Mutating a minibinder against vitamin K epoxide reductase

The target is vitamin K epoxide reductase from an unclassified Synechococcus, possibly a single domain of it.

Target sequence: MNRFTALVVGLGTLFLIGNAEVLGQPSSNSASSSLRLAQHLKAIGVRFYGAWTCPACKRQLHLFGLNDIDAIPYIECNKPEQYPDQAKLCRNADLRVYPTWELSDGSRLEGVQSLATLRRWSGLN

Starting binder: DEEAEEEVFDAVYRYRFIGAPPDEDPEDDPDYREALRVIREAFEQGRLSRAAYEEALEILRRRRA

Predicted starting complex, target first:
């Protein structure tokens, strides 16, 4: 059926109004894939339990990179004087190791994780 | 370049995560001065792109402001 109003066809008006831009693919244009992952983790309520004295925690952050640090849902476990509420979260979590990633449902990954593992674990495809 | 990027990351990480909260002029914080030196030297040696240099400086300044 010609839902196209037909014959203005020569003008292309039909799909200019449309969501031709909806065909625009969600490419990895502006944000790096690691930044999108960090933002996703924060948005779904993930916590990253870390400590400033922990070399593995630094390695984990380094996998994301310097530009992603602010997006990571980082909780500091070893500055109780500066961040007592964060230290309390860590004590209540009964952590076994740093770093630990925790989803809002309580599931956890322990140790340094590849970004691919974090994507799969958090449901970011 | 990869070594330079790691040195820059470590220096910024130390200032951002190890140093005390900002309550003084950054110029008086030895970790801030070291991070600035590392960033500048890596750039002057051609081991850091201008884009990476500017991003590192922006991150460094934003954390303590």
């Amino acid at each position: 059926m010609n839902r196209f109003t037909a014959l203005v066809v020569g003008l292309g008006t039909l799909f200019l109004i449309g969501n031709a831009e909806v065909l625009g693919q969600p490419s990895s244009n502006s944000a790096s894939s690691s930044l999108r992952l960090a933002q996703h983790l924060k948005a779904i309520g993930v916590r990253f339990y870390g400590a400033w004295t922990c070399p593995a925690c630094k390695r984990q952050l380094h996998l994301f990179g310097l530009n992603d640090i602010d997006a990571i849902p980082y909780i500091e476990c070893n500055k109780p004087e500066q961040y007592p509420d964060q230290a309390k979260l860590c004590r209540n979590a009964d952590l076994r190791v740093y770093p630990t990633w925790e989803l809002s449902d309580g599931s956890r990954l322990e140790g340094v994780q590849s970004l691919a593992t974090l994507r799969r674990w958090s449901g970011l495809n | 370049d990869e070594e330079a990027e790691e040195e820059v990351f470590d220096a910024v990480y130390r200032y951002r995560f190890i140093g005390a909260p900002p309550d003084e002029d950054p110029e008086d914080d030895p970790d801030y001065r070291e991070a600035l030196r590392v960033i500048r030297e890596a750039f002057e040696q051609g081991r850091l792109s201008r884009a990476a240099y500017e991003e590192a400086l922006e991150i460094l300044r934003r954390r303590r402001a």

All structures, and all verdicts on whether binding rises, falls or holds, are computed rather than measured.

Do D10->P and R63->D make the binder–target association less stable? D10, in the binder's first helix, forms a salt bridge with target K58, while loop residue R63 has no steady contact.

Prediction: Yes, association becomes less stable than in the starting design, which is kept. The mutant cannot be placed reliably. Proline cannot form the salt bridge and may disrupt the helix, though R63->D could contribute.

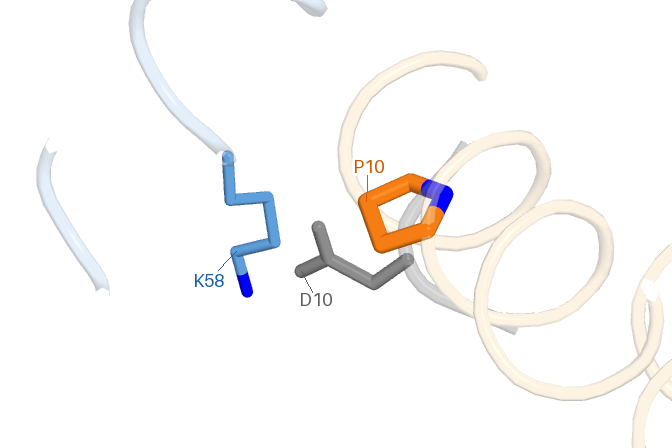
D10->P near target K58, overlaid on the earlier pose, with old side chains gray, new ones orange and target residues blue. Dashes in these pictures mark polar contacts in a single prediction; only those that persist from model to model count as bonds in the text.

Assume I18->V is introduced in the binder loop that rests against target W52. Is binding predicted to drop?

Prediction: No, it rises, and this mutant becomes the best design so far. Valine still touches W52. The smaller nonpolar side chain may fit more comfortably, but the contacts do not explain the gain.

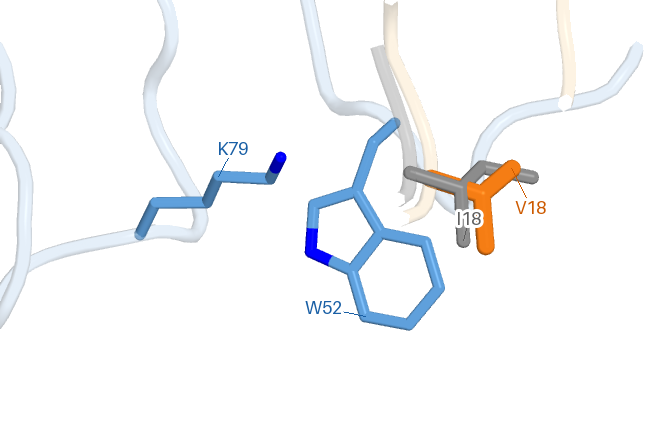
I18->V with target W52 and K79.

If the binder's new V18, beside target W52, undergoes V18->T, would it lose grip?

Prediction: Yes, its grip loosens, and no dependable pose emerges. Threonine resembles valine in shape but replaces a methyl with a hydroxyl, which suggests that this spot prefers a nonpolar group. V18 stays.

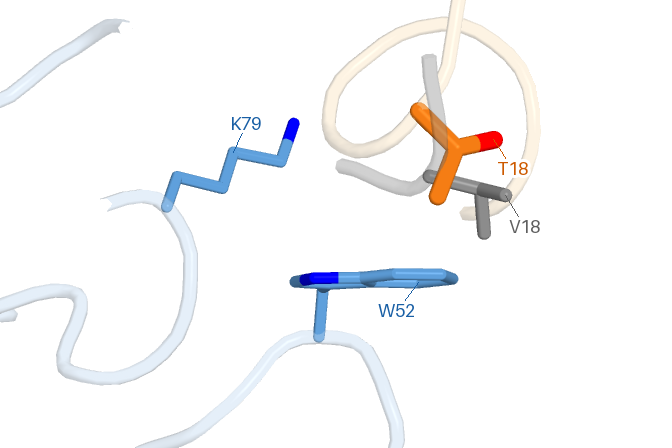
V18->T near target W52 and K79, overlaid on the earlier pose.

Could you say whether A56->P is likely to hurt the interaction? A56, in the binder's third helix, only grazes target L66.

Prediction: Yes, it likely hurts, leaving the pose uncertain, and is dropped. Proline lacks the backbone hydrogen that a helix needs, so it probably distorts this one.

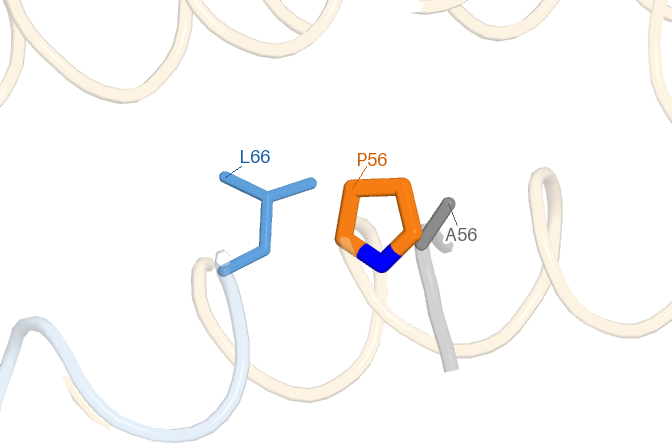
A56->P with target L66.

What impact do V8->Y and A20->E have on binding strength? Binder V8, in the first helix, brushes target L66, and loop residue A20 brushes target Q82.

Prediction: Binding strength decreases sharply, with no trustworthy pose, and neither mutation is kept. Tyrosine may crowd L66, or glutamate may be repelled by nearby target E81; the effects cannot be separated.

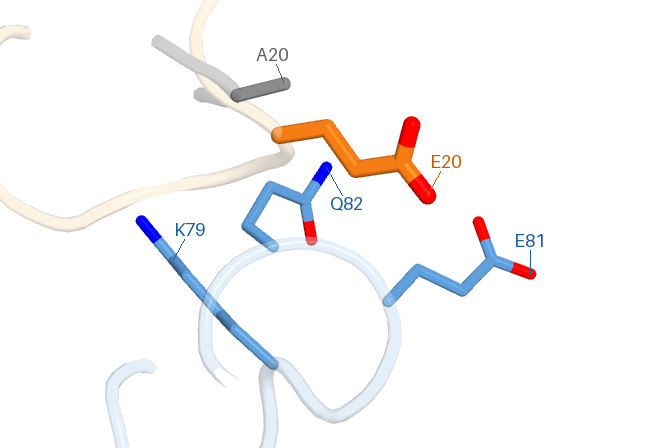
A20->E with target K79, E81 and Q82.

Does E55->A make the association less stable? E55, in the binder's third helix, lies against target N67 and hydrogen-bonds to it.

Prediction: No, stability is about the same, and the best design so far stands. Alanine still touches N67 without the hydrogen bond, so that bond seems to add little, perhaps because water can replace it.

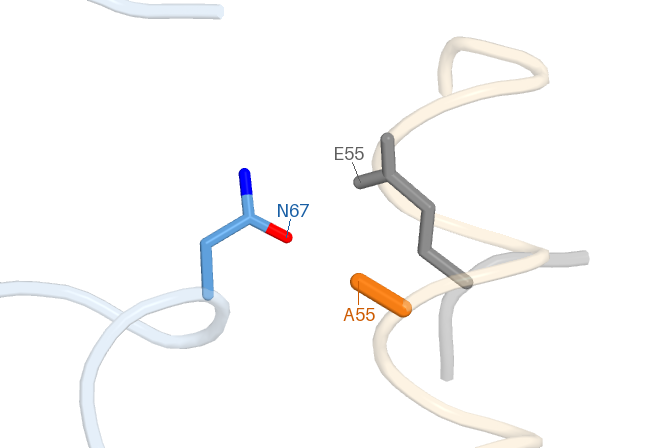
E55->A with target N67.

Assume E6->I, F9->V, G19->D and A20->R are introduced together. Is binding predicted to drop? In the binder's first helix, E6 touches target H62, and F9 nestles among target K58, L61, H62 and L66. In the loop, G19's backbone hydrogen-bonds to target K79, and A20 skims Q82.

Prediction: Yes, it drops, the placement becomes doubtful, and the mutant is discarded. Valine probably cannot fill the space of F9's ring, though any of the mutations could be responsible.

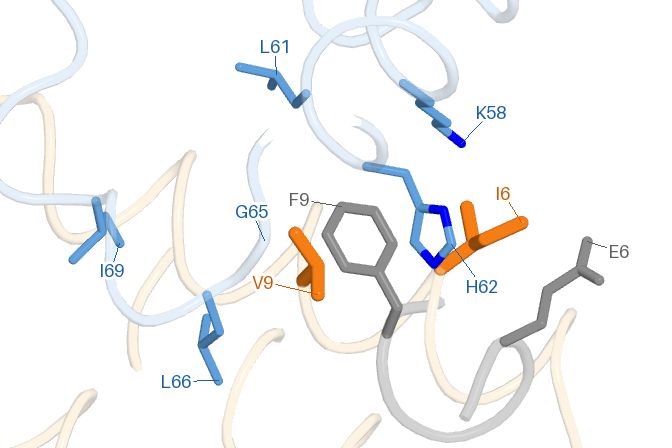
F9->V and E6->I with target K58, L61, H62, G65, L66 and I69.

With P21->A and A56->S, would the binder lose grip? Its loop residue P21 leans on target Q82, and A56 is at the edge of target L66.

Prediction: No, its grip tightens, and both mutations carry forward. A21 only grazes Q82, S56 still grazes L66, and binder E55 loses its hydrogen bond to target N67. These contacts do not account for the improvement.

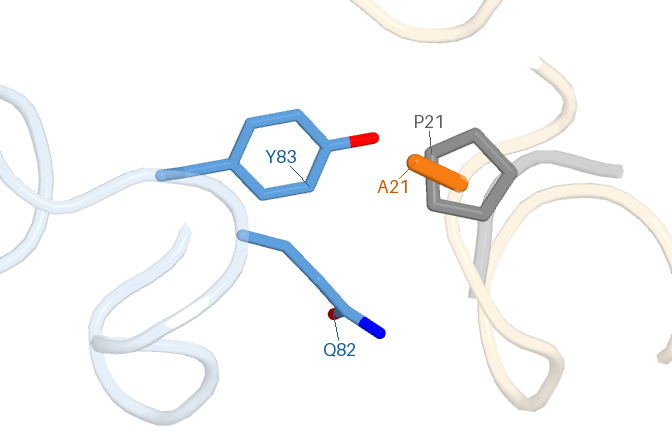
P21->A with target Q82 and Y83.

Are F17->R and I59->V likely to hurt the interaction? F17, ending the binder's first helix, contacts target L61, I69 and Y74, and its backbone hydrogen-bonds to K79. I59, in the third helix, meets target L66.

Prediction: No, they should help, and this becomes the best design so far. R17 keeps the Y74 contact and backbone bond, V59 stays against L66, and binder Y13 now reaches I69. Removing the ring may make room for Y13, but neither mutation is tested alone.

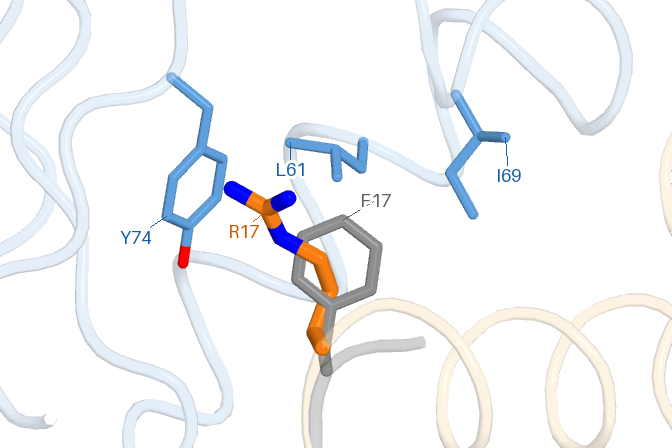
F17->R with target L61, I69 and Y74.

Identify the impact of V59->L and R64->Y on binding strength. Binder V59 sits against target L66, while R64, near the chain's end, has no lasting contact.

Prediction: Binding strength decreases greatly, no clear pose is found, and both are dropped. Leucine branches farther from the backbone than valine or isoleucine and may fit L66 poorly, but the tyrosine could equally be responsible.

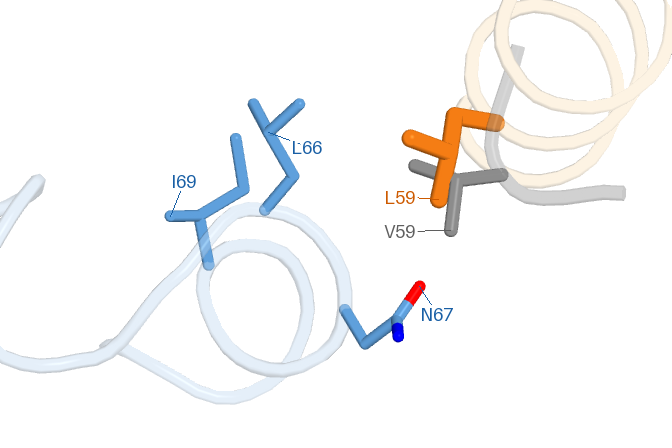
V59->L with target L66, N67 and I69.

Do A20->H and R64->Y make the association less stable? Binder A20 lightly touches target Q82, and R64 has no regular partner.

Prediction: Yes, it becomes much less stable, and the mutant is set aside. The pose shifts: H20 finds no steady partner, while Y64 touches and hydrogen-bonds to target D70. Binder F9 gains I69, D10 lies against K58, and R17 forms a salt bridge with E76. However, binder Y13 loses I69, V18 loses W52, and R17 loses its backbone bond to K79, and these losses may outweigh the gains. R64->Y is common to this mutant and the previous one, making it a suspect.

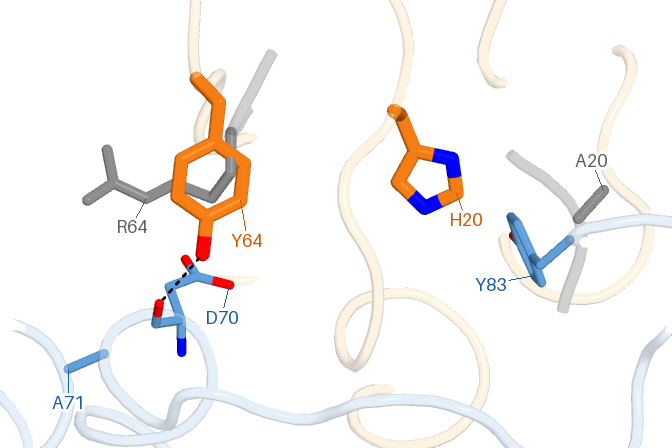
R64->Y and A20->H with target D70, A71 and Y83, the old binder overlaid on the new pose.

Assume S56->A restores the binder's original alanine where serine skims target L66. Is binding predicted to drop?

Prediction: Yes, it drops, so S56 stays. Alanine skims L66 too, while binder A21 loses touch with target Q82. This reversal suggests that serine contributed to the earlier gain, though its own contacts do not show how.

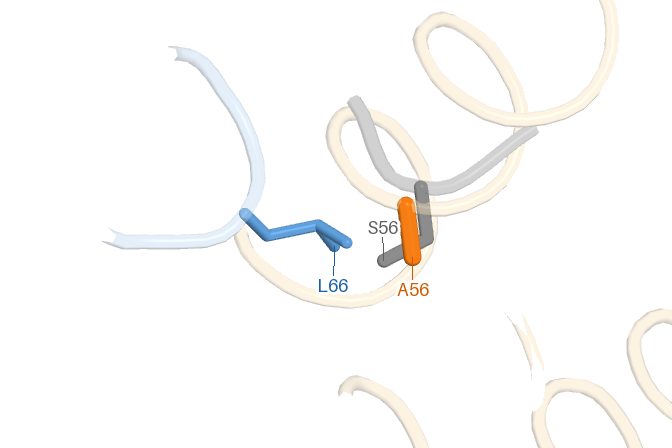
S56->A with target L66.

Would a mutant with F9->L, R16->V, A20->F and P22->Y lose grip? Binder F9 contacts target K58, L61, H62, G65 and L66. R16, in the same helix, touches target I69 and forms a salt bridge with D70. In the loop, A20 brushes Q82, and P22 brushes Q82 and Y83.

Prediction: Yes, its grip loosens greatly, its position is unresolved, and nothing is kept. Losing both the ring and the salt bridge is a plausible cause, although the bulkier loop may also interfere.

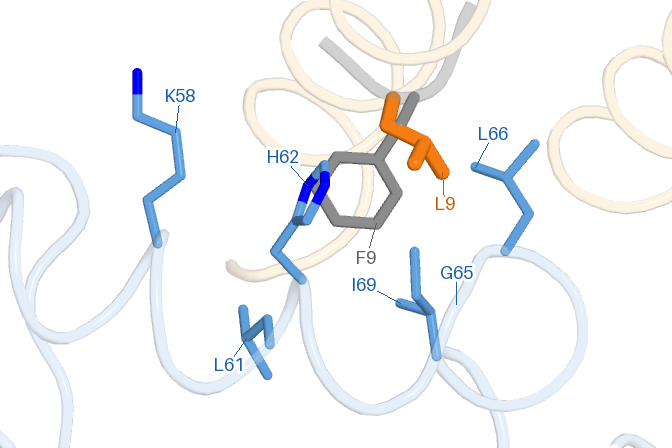
F9->L with target K58, L61, H62, G65, L66 and I69.

Could you say whether V18->A, G19->S, R62->E and R64->K are likely to hurt the interaction? Binder V18 touches target W52, G19's backbone bonds to K79, R62 forms a salt bridge with D70, and R64 has no steady partner.

Prediction: Yes, they likely hurt, and none carries forward. A18 and S19 preserve the old contacts, while E62 only grazes D70 and K64 settles against it. Binder F9 gains target I69, and Y13 trades I69 for a hydrogen bond to K58's backbone. Placing a negative charge near D70 may be costly, as may shrinking the side chain beside W52.

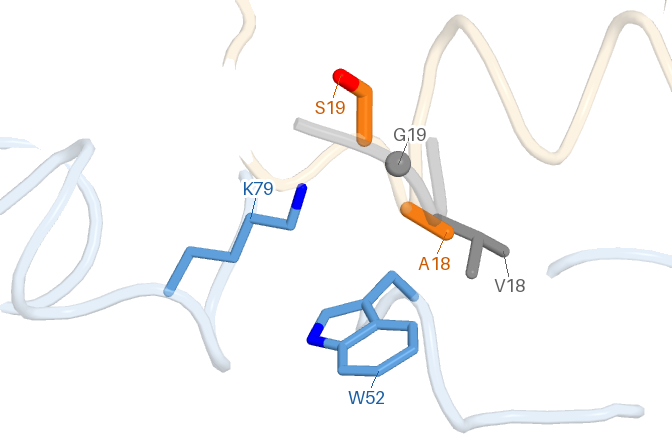
V18->A and G19->S with target W52 and K79.

What impact do F9->V and R16->A have on binding strength? Binder F9 spans the target patch around L61 and L66, while R16 touches I69 and pairs with D70.

Prediction: Binding strength decreases steeply, with no convincing pose, so F9 and R16 stay. Smaller side chains probably leave the patch poorly covered, and alanine cannot pair with D70. Their separate shares are unknown.

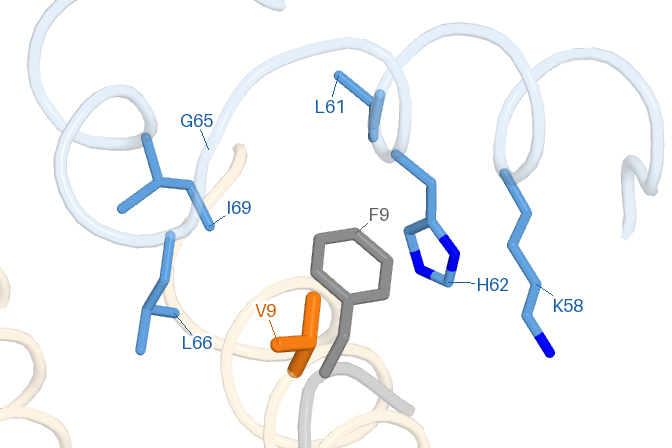
F9->V with target K58, L61, H62, G65, L66 and I69.

Do Y13->M, G19->S, E34->R and A42->L make the association less stable? Y13, in the binder's first helix, contacts target K58, L61 and I69, and G19's backbone bonds to K79. E34 and A42, in the second helix, have no steady target contact.

Prediction: No, it becomes much more stable, and all four are kept. The pose shifts, with M13 against target L61, I69 and Y74, and S19's backbone bonded to Y83. R34 and L42 still have no steady target partner. Binder V8 gains L66, F9 gains I69, and D10 swaps its K58 salt bridge for a hydrogen bond to H62. R17 loses its bond to K79, and A21 leaves Q82. Flexible methionine may let the helix seat better on the nonpolar patch, but no mutation can be credited alone.

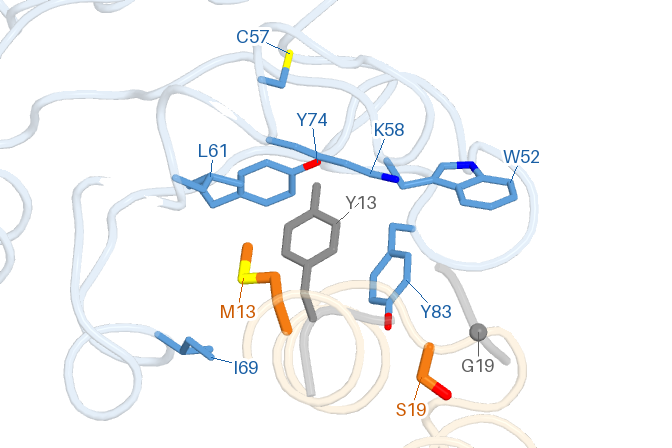
Y13->M and G19->S with target W52, C57, K58, L61, I69, Y74 and Y83.

This last mutant is the best overall, predicted to bind far better than the start and with a confidently modelled interface. It carries Y13->M, F17->R, I18->V, G19->S, P21->A, E34->R, A42->L, A56->S and I59->V.

Final binder: DEEAEEEVFDAVMRYRRVSAAPDEDPEDDPDYRRALRVIRELFEQGRLSRAAYEESLEVLRRRRA

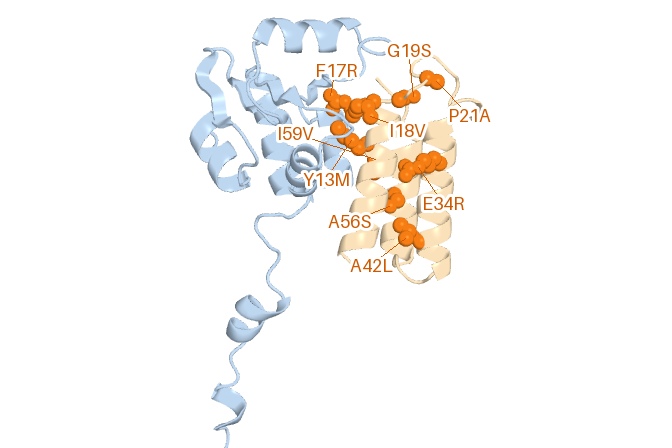
The final complex, target pale blue and binder pale orange, with side chains that differ from the start as orange spheres.

The predictions favor a binder whose first helix covers target L61, L66, I69 and Y74 with nonpolar side chains: an aromatic F9 and a flexible M13, supported by V8 and V12, with V59 joining from the third helix. Around this patch, binder R16 supplies a positive charge for target D70, R17 hydrogen-bonds to the backbone of target I69, I72 and Y74, and D10 bonds to H62. The loop favors a compact nonpolar V18 beside target W52, while S19's backbone reaches Y83. Serine is preferred to alanine at binder position 56, and E55's bond to target N67 appears dispensable.

The predictions argue against proline within the contacting helices and threonine at binder position 18. Less certainly, because these changes came in combinations, they also disfavor shrinking binder F9 or R16, large or charged residues at 20, an acid at 62 and tyrosine at 64.